# Designing a minibinder against an Alcaligenaceae twin-arginine translocation pathway signal protein

The target is a protein from Alcaligenaceae annotated as a twin-arginine translocation pathway signal.

Target sequence: MNTNPFLASSPTISAPSFYADRQAAAQAVRMALPLIEAAMQDKERVGESGFLYLVIMDPASSPARDQFEEAILYEYAVGDPQHWDADYAAFARGKAYLSWRTGLDSHLVQTAYPQLLQKNDSTLWGTACLDGYVVASSGAHPWYDEAFAMTVAACLKAIVKGRAQTETRGLTL

Starting binder sequence: SIRADHARQHGQTLGRVKIAHNPALASLTAEQIQAYLDRLNERVEEWLAEHPFDISNEADREAIEAIVDEVLREMFGDV

Predicted starting complex, target first:
């Protein structure tokens, strides 16, 4: 059973994504996990911690009207959080906030758009912004965190597009 | 390690921010900025050889920032 003690318990935002709900996000993570866990076996290339924390933001959320913590759609921990030697959730949430606010990968902001950084912003990279999806990962080397974040984002995008193609209920425009 | 990765990221991010927000450094070329980042990384690696880094620790963050400032001063003067 997946027991993630860091799941957000905040109220649902007022205008959440219709197709990208918690079930879709959980499914995206399940699709990505075999790749992530296999990669993590290569501790030299990928990172030695044995832990990873994922944060997925609601793609319909906006920093203009939503609180960051309420806009977290889903979180997931690889490895037992009781054995953490660092606060992987705090790192991942910090990166997620920066990318959620800017719409850009955290590394891209930090290297090419430092004028967008504010006091107390994360100095860490490890996020992916894909077509409005924002995912953060912490626990691996930062370039693998970016890869894992992008993998989860791509899986979620596929699930959402599949739902939209097969949905029989009408959407109001 | 994740902690060593954090020290490198913290240093490079702070260095870029300080350059971007300092008018006296506005004319630095991309090549000069890269040379700075390379030198900064060397100094951060020297520090890491003797110290663990914890990004949650204020003293550790301040130590890396001190290196950032020292390398800026060494390469570009007091600005």
């Amino acid at each position: 059973m997946n027991t993630n003690p860091f799941l957000a318990s905040s109220p649902t935002i007022s205008a959440p994504s219709f197709y990208a709900d918690r079930q879709a996000a959980a499914q995206a993570v399940r699709m990505a996990l075999p790749l992530i866990e296999a990669a993590m076996q290569d501790k030299e290339r990928v990172g030695e911690s044995g832990f990873l924390y994922l944060v997925i933001m609601d793609p319909a959320s906006s920093p203009a009207r939503d609180q960051f913590e309420e806009a977290i759609l889903y979180e997931y921990a690889v490895g037992d959080p009781q054995h953490w030697d660092a606060d992987y959730a705090a790192f991942a949430r910090g990166k997620a906030y920066l990318s959620w606010r800017t719409g850009l990968d955290s590394h891209l902001v930090q290297t090419a758009y430092p004028q967008l950084l504010q006091k107390n912003d994360s100095t860490l990279w490890g996020t992916a912004c894909l077509d409005g999806y924002v995912v953060a990962s912490s626990g691996a080397h930062p370039w693998y965190d970016e890869a894992f974040a992008m993998t989860v984002a791509a899986c979620l995008k596929a699930i959402v597009k599949g739902r939209a193609q097969t949905e029989t209920r009408g959407l109001t425009l | 390690s994740i902690r060593a990765d954090h020290a490198r990221q913290h240093g490079q991010t702070l260095g870029r921010v300080k350059i971007a927000h300092n008018p006296a450094l506005a004319s630095l070329t991309a090549e000069q900025i890269q040379a700075y980042l390379d030198r900064l990384n060397e100094r951060v690696e020297e520090w890491l050889a003797e110290h663990p880094f914890d990004i949650s620790n204020e003293a550790d963050r301040e130590a890396i920032e001190a290196i950032v400032d020292e390398v800026l001063r060494e390469m570009f003067g007091d600005v």

All structures and effects on binding described here are computed predictions, not measurements.

Round 1. Two replacements are made in the binder's first helix: aspartate 5 to tyrosine and histidine 6 to tryptophan. Asp5 hydrogen-bonds to the target's His141 and rests against that residue and Pro142, while the binder's His6 lies against the target's Phe91 and Leu124. The pair makes for a far worse predicted binder than the starting design, which remains the current lead. No reliable complex emerges. Both new side chains are larger and may crowd the interface, but their effects cannot be separated.

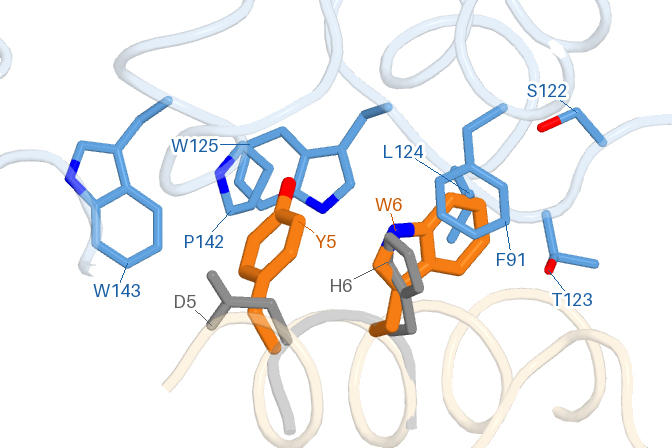
Aspartate 5 to tyrosine and histidine 6 to tryptophan, overlaid on the earlier pose near target Phe91, Leu124 and Pro142, with old side chains gray, new ones orange and target residues blue. In every panel, a dashed line is a polar contact in that particular model; the text follows the consensus of the predictions, so the two can differ.

Round 2. The replacements are serine 1 to leucine and threonine 13 to serine. At the binder's tip, Ser1 only grazes the target's Glu48 and His141. In the first helix, Thr13 sits against the target's Gln110 and Thr123 and hydrogen-bonds to the Thr123 backbone. Predicted binding deteriorates sharply, and the lead stands. The variant cannot be placed with confidence. Serine keeps threonine's hydroxyl but lacks its methyl group, so lost packing is a possible cause, as is the greasy new terminus.

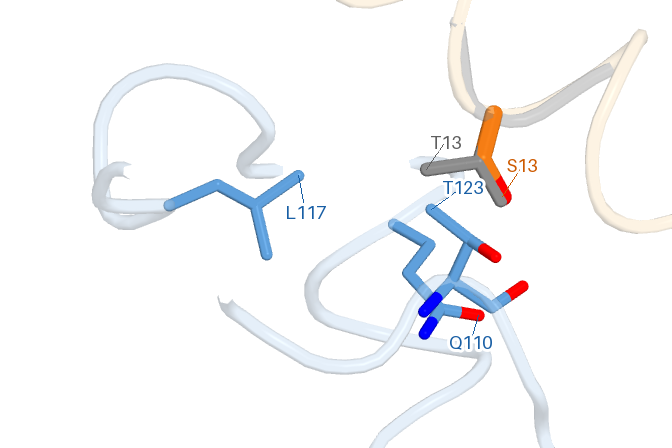
Threonine 13 to serine, overlaid on the earlier pose beside target Gln110, Leu117 and Thr123.

Round 3. This round changes alanine 26 to serine, in a binder loop, and leucine 72 to alanine, in the third helix. Neither original residue has a steady contact with the target. According to the prediction, the binder becomes much worse at holding the target, and the pair is dropped. Its position on the target is uncertain, and no direct contact accounts for the loss. Leucines often brace helices against one another, so trimming Leu72 may loosen the binder's own fold.

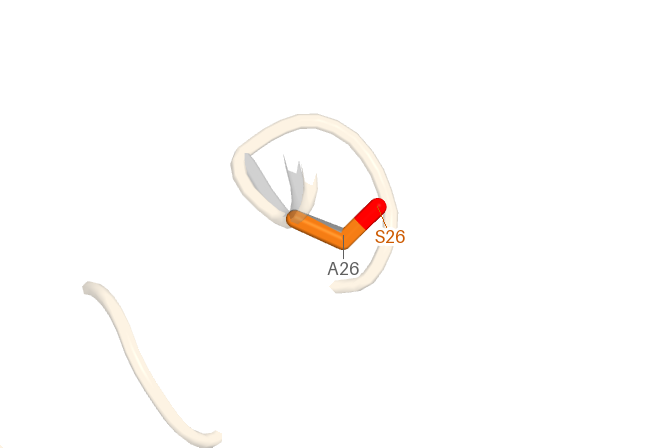
Alanine 26 to serine, overlaid on the earlier pose, with no target residue near enough to draw.

Round 4. Two changes are made to the first helix: arginine 3 to isoleucine and arginine 16 to tyrosine. Arg3 hydrogen-bonds to the backbone of the target's Asp85, and Arg16 both touches the target's Thr111 and bonds to its backbone. The predicted outcome is a decline, so the lead is unchanged. Ile3 has no lasting contact, and Tyr16 leans on Thr111 without the hydrogen bond. Elsewhere, the binder's Gln12 meets the target's Trp125, and the binder's Thr13 bonds to the target's Gln110. These additions apparently fail to repay the loss of both arginines' backbone bonds.

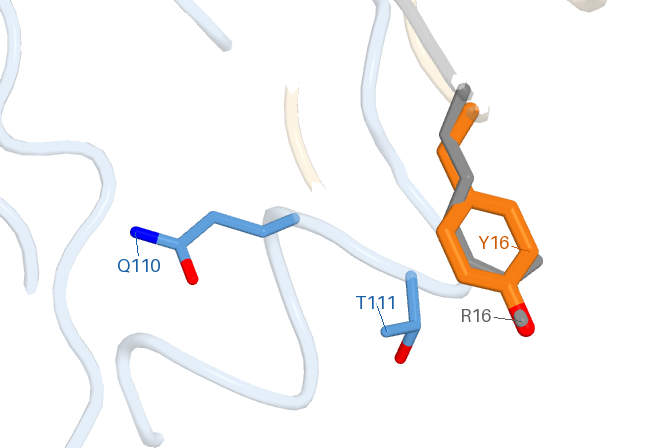
Arginine 16 to tyrosine, beside target Gln110 and Thr111.

Round 5. The replacements are isoleucine 2 to valine and aspartate 5 to leucine. Ile2, near the start of the first helix, nestles against the target's Tyr88, Phe91 and Gly139, while Asp5 supplies the bond to the target's His141. Introduced into the current lead, they produce a large loss in predicted binding and are discarded. No convincing binding geometry is found. Valine offers less surface for packing, and a leucine side chain cannot hydrogen-bond, so either could be responsible.

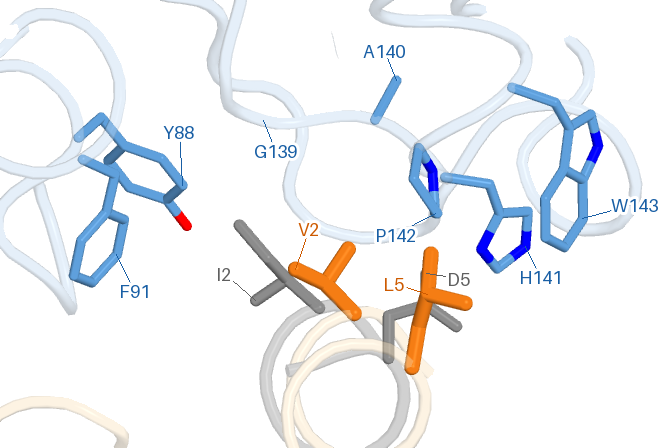
Isoleucine 2 to valine and aspartate 5 to leucine, overlaid on the earlier pose near target Tyr88, Phe91, His141 and Pro142.

Round 6. A single replacement, arginine 16 to asparagine, shortens the binder side chain that reaches the target's Thr111 and its backbone. In the prediction, this mutant looks like an improvement, and it becomes the current lead. Asn16 only brushes the target's Gln110 and Thr111, while the binder's Gln12 again settles against the target's Trp125. The arginine's hydrogen bond is therefore dispensable. A short, neutral side chain may fit more easily beside this target helix than a long, charged one, although the contacts alone do not establish why.

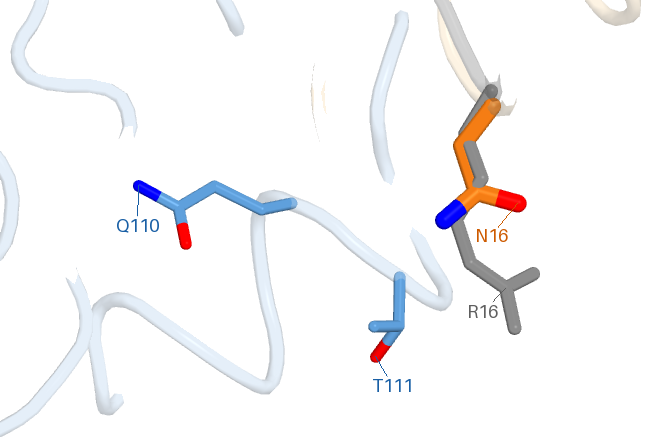
Arginine 16 to asparagine, beside target Gln110 and Thr111.

Round 7. The first helix receives glycine 11 to alanine and valine 17 to alanine. Gly11 has no steady partner on the target, and Val17 lightly touches the target's Pro114 and Leu117. The pair makes for a better predicted binder, and both alanines join the lead. Contacts at these two positions stay much the same, but the binder's Ile2 shifts. It leaves the target's Tyr88, Phe91 and Gly139 for Glu48 and Ala140, and its backbone hydrogen-bonds to Glu48. Alanine favors a helix more than either glycine or valine does, so a steadier, slightly reseated helix is a plausible explanation. Neither replacement can take sole credit.

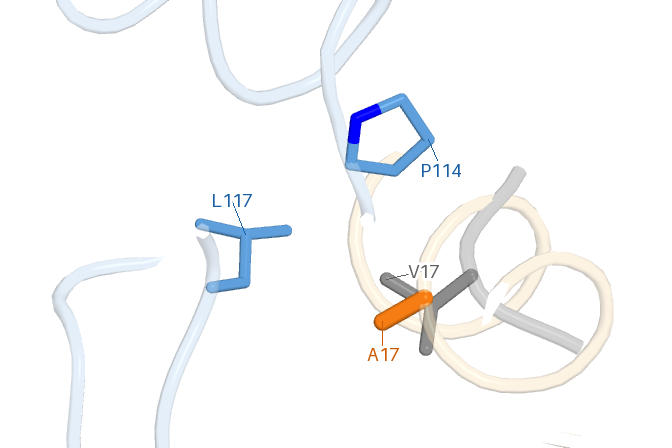
Valine 17 to alanine, beside target Pro114 and Leu117.

Round 8. The replacements are glutamate 31 to alanine, in the binder's second helix, and methionine 75 to tyrosine, in its third. Neither original residue keeps contact with the target. Predicted binding improves over the current lead, and both are carried forward. The new residues also stay clear of the target, so their contacts do not explain the gain. One or both may help the binder's fold support the first helix.

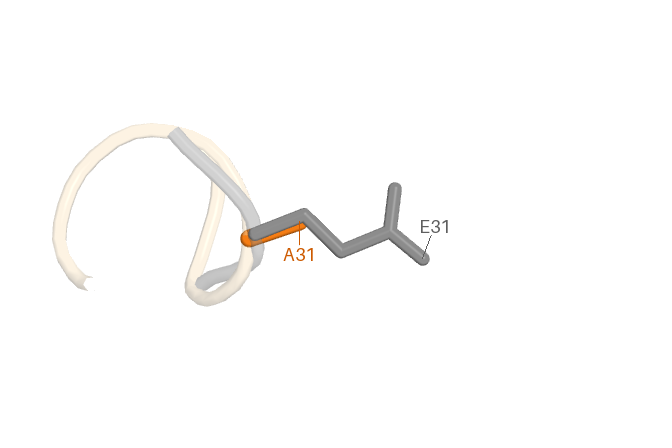
Glutamate 31 to alanine, with no target residue near enough to draw.

Round 9. This round changes histidine 6 to isoleucine and glutamine 9 to alanine, on adjacent turns of the first helix. His6 covers the target's Phe91 and Leu124. Gln9 lies against the target's Leu124, Trp125 and Pro142 and hydrogen-bonds to the Trp125 backbone. The prediction makes this binder far worse at holding the target, and the lead is retained. The complex is too uncertain to assign contacts. Alanine can supply neither glutamine's reach nor its side-chain bond, and branched isoleucine may substitute poorly for a flat ring.

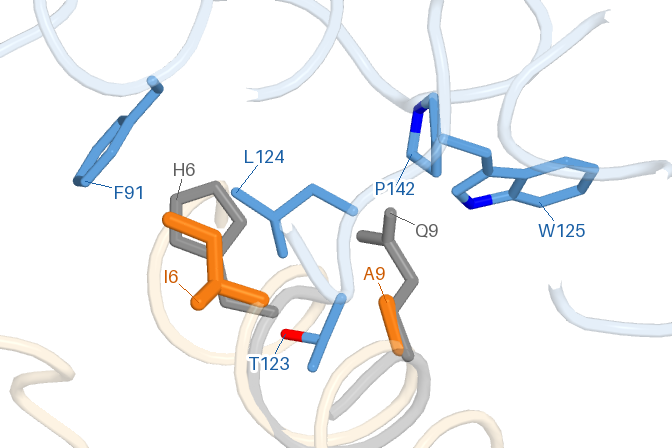
Histidine 6 to isoleucine and glutamine 9 to alanine, near target Phe91, Leu124, Trp125 and Pro142.

Round 10. One change is made to the binder: aspartate 5 to asparagine. In the current lead, Asp5 bonds to the target's His141 and touches Pro142. The predicted outcome is a steep decline, and aspartate stays. No dependable pose is obtained. Asparagine is nearly the same size but exchanges a charged carboxylate for a neutral amide, which suggests that the histidine needs a strong, negatively charged hydrogen-bond acceptor.

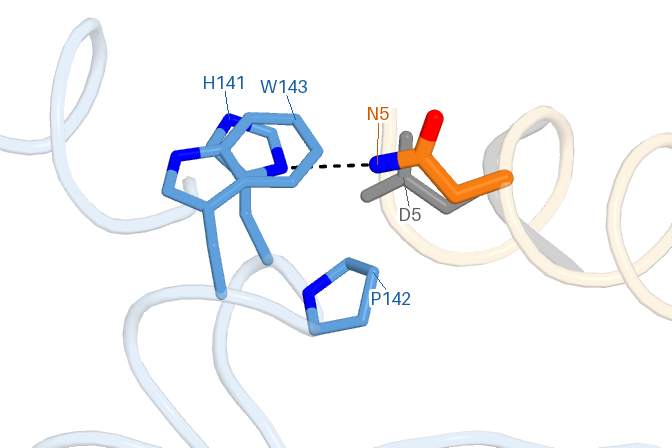
Aspartate 5 to asparagine, beside target His141, Pro142 and Trp143.

Round 11. The replacements are asparagine 41 to methionine, in the second helix, and aspartate 78 to asparagine, in the binder's tail. Neither site is in steady contact with the target. Together they produce essentially no net change in predicted binding and are not adopted. Both new side chains remain out of contact, consistent with tolerant positions, though opposing effects could cancel.

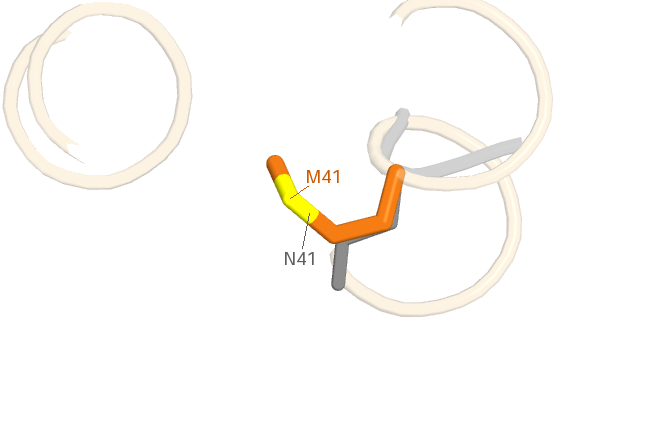
Asparagine 41 to methionine, with no target residue near enough to draw.

Round 12. Two starting residues return through asparagine 16 to arginine and alanine 17 to valine. In the current lead, Asn16 now bonds to the backbone of the target's Gln110 and rests on Pro114, while Ala17 skims the target's Pro114 and Leu117. As modelled, the mutant looks like a long step backward, and the lead stands. Arg16 recovers its contacts with the target's Thr111, Val17 presses on the target's Leu117, and the binder's Ile2 regains the target's Gly139. However, the binder's His21 loses both its packing and its backbone bond with Leu117. The bulkier pair may hold this end of the helix away from the target, in keeping with rounds 6 and 7.

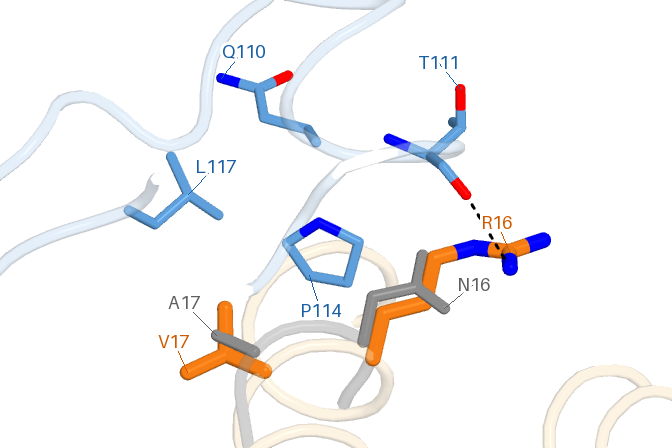
Asparagine 16 to arginine and alanine 17 to valine, beside target Gln110, Thr111, Pro114 and Leu117.

Round 13. The replacement aspartate 5 to glutamate adds one methylene group to the binder side chain that meets the target's His141 and Pro142. It makes for a far worse predicted binder and is set aside. Glu5 keeps the bond to His141 but loses Pro142. The binder's Ile2 also gives up the target's Glu48 and Ala140, including its backbone bond, and returns to Tyr88 and Gly139. The extra length probably displaces the start of the helix. Taken with round 10, this suggests that position 5 needs both aspartate's charge and its short reach.

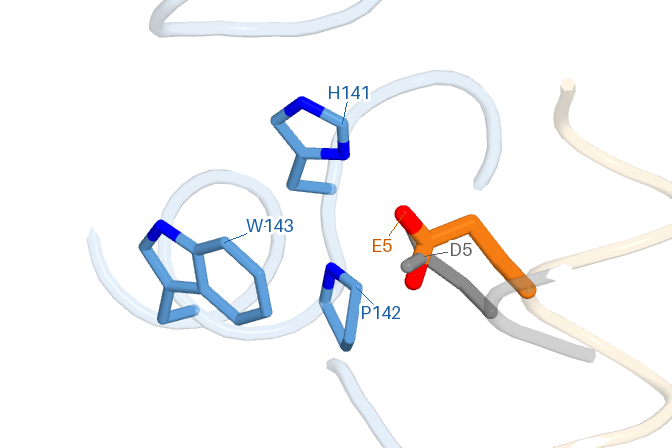
Aspartate 5 to glutamate, beside target His141, Pro142 and Trp143.

Round 14. The replacements are aspartate 5 to leucine and glutamine 9 to glycine. Both original residues touch the target's Pro142, with Asp5 bonding to its His141 and Gln9 to its Trp125 backbone. Predicted binding deteriorates severely, leaving the lead in place. The variant finds no well-defined position on the target. Two hydrogen-bonding side chains disappear at once, and glycine may also weaken the helix.

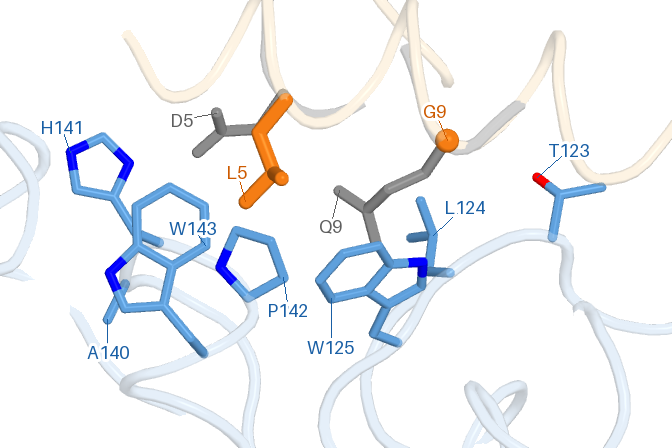
Aspartate 5 to leucine and glutamine 9 to glycine, overlaid on the earlier pose near target Leu124, Trp125, His141 and Pro142.

Round 15. This round changes isoleucine 2 to lysine and asparagine 16 to methionine. Ile2 fits against the target's Gly47, Glu48, Ala140 and His141, with a backbone bond to Glu48. Asn16 contacts the target's Pro114 and bonds to the Gln110 backbone. According to the prediction, the binder becomes much worse at holding the target, and neither replacement is kept. Lys2 turns to form a salt bridge with the target's Asp85 and lies against Tyr88, while Met16 retains only Pro114. The new charge pair apparently cannot offset the lost packing and two hydrogen bonds.

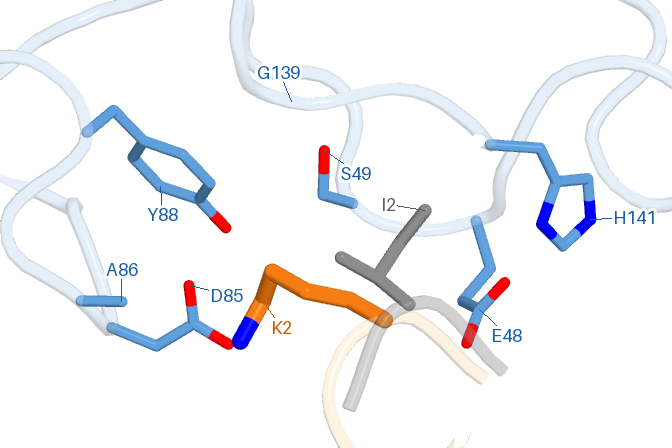
Isoleucine 2 to lysine, among target residues including Glu48, Asp85, Tyr88 and His141.

Round 16. Two changes are made to the first helix: glutamine 9 to lysine and histidine 21 to leucine. Gln9 sits against the target's Leu124, Trp125 and Pro142, bonding to the Trp125 backbone. His21 touches the target's Gln115 and Leu117 and bonds to the backbone of each. The predicted outcome is a large decline, and the lead is unchanged. No trustworthy complex results. Lysine brings a charge into largely nonpolar surroundings and cannot accept a hydrogen bond, while leucine cannot reproduce histidine's bonds. Either could explain the loss.

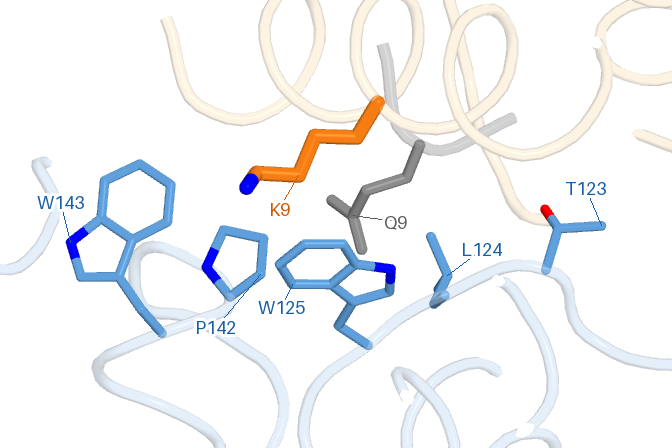
Glutamine 9 to lysine, near target Leu124, Trp125 and Pro142.

The best design overall is the lead from round 8. It carries glycine 11 to alanine, arginine 16 to asparagine, valine 17 to alanine, glutamate 31 to alanine and methionine 75 to tyrosine. It is predicted to bind far better than the starting design, with a confidently modelled interface.

Final binder sequence: SIRADHARQHAQTLGNAKIAHNPALASLTAAQIQAYLDRLNERVEEWLAEHPFDISNEADREAIEAIVDEVLREYFGDV

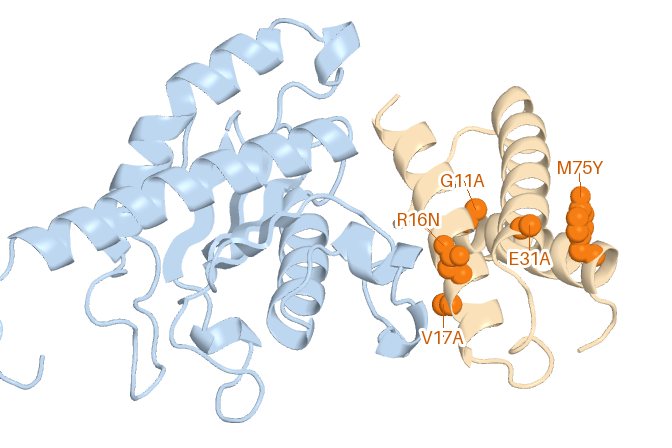
The final complex, with the target pale blue, the binder pale orange and side chains that differ from the start shown as orange spheres.

Against this target, the predictions favor a single helical face that combines close packing with hydrogen bonds, many of them to the target's backbone. At the start of the binder's helix, nonpolar Ile2 fits by the target's Glu48 and Ala140, and Arg3 reaches the target's Asp85 backbone. The clearest requirement is a short, negative side chain at position 5, facing the target's His141, since even asparagine and glutamate fare badly there.

In the middle, the ring of the binder's His6 and its loop residue Ile55 cover the target's Phe91 and Leu124. The binder's neutral, polar Gln9 bonds to the target's Trp125 backbone, while its His10 and Thr13 engage the target's Thr123. Positions 6, 9 and 13 were changed only in pairs, and 10 and 55 not at all, so their individual needs are less certain.

Toward the end of the helix, the predictions favor compact residues: polar Asn16, with alanines at 17 and 20. These appear to leave the binder's His21 free to bond to the target's backbone at Gln115 and Leu117. Away from the interface, they favor keeping the alanine at 11 and the Ala31 and Tyr75 pair, and they counsel caution about trimming residues such as Leu72 that may support the fold. The changes to avoid are added bulk at 16 and 17, any altered charge or length at 5, and the exchange of hydrogen-bonding side chains along this face for nonpolar ones.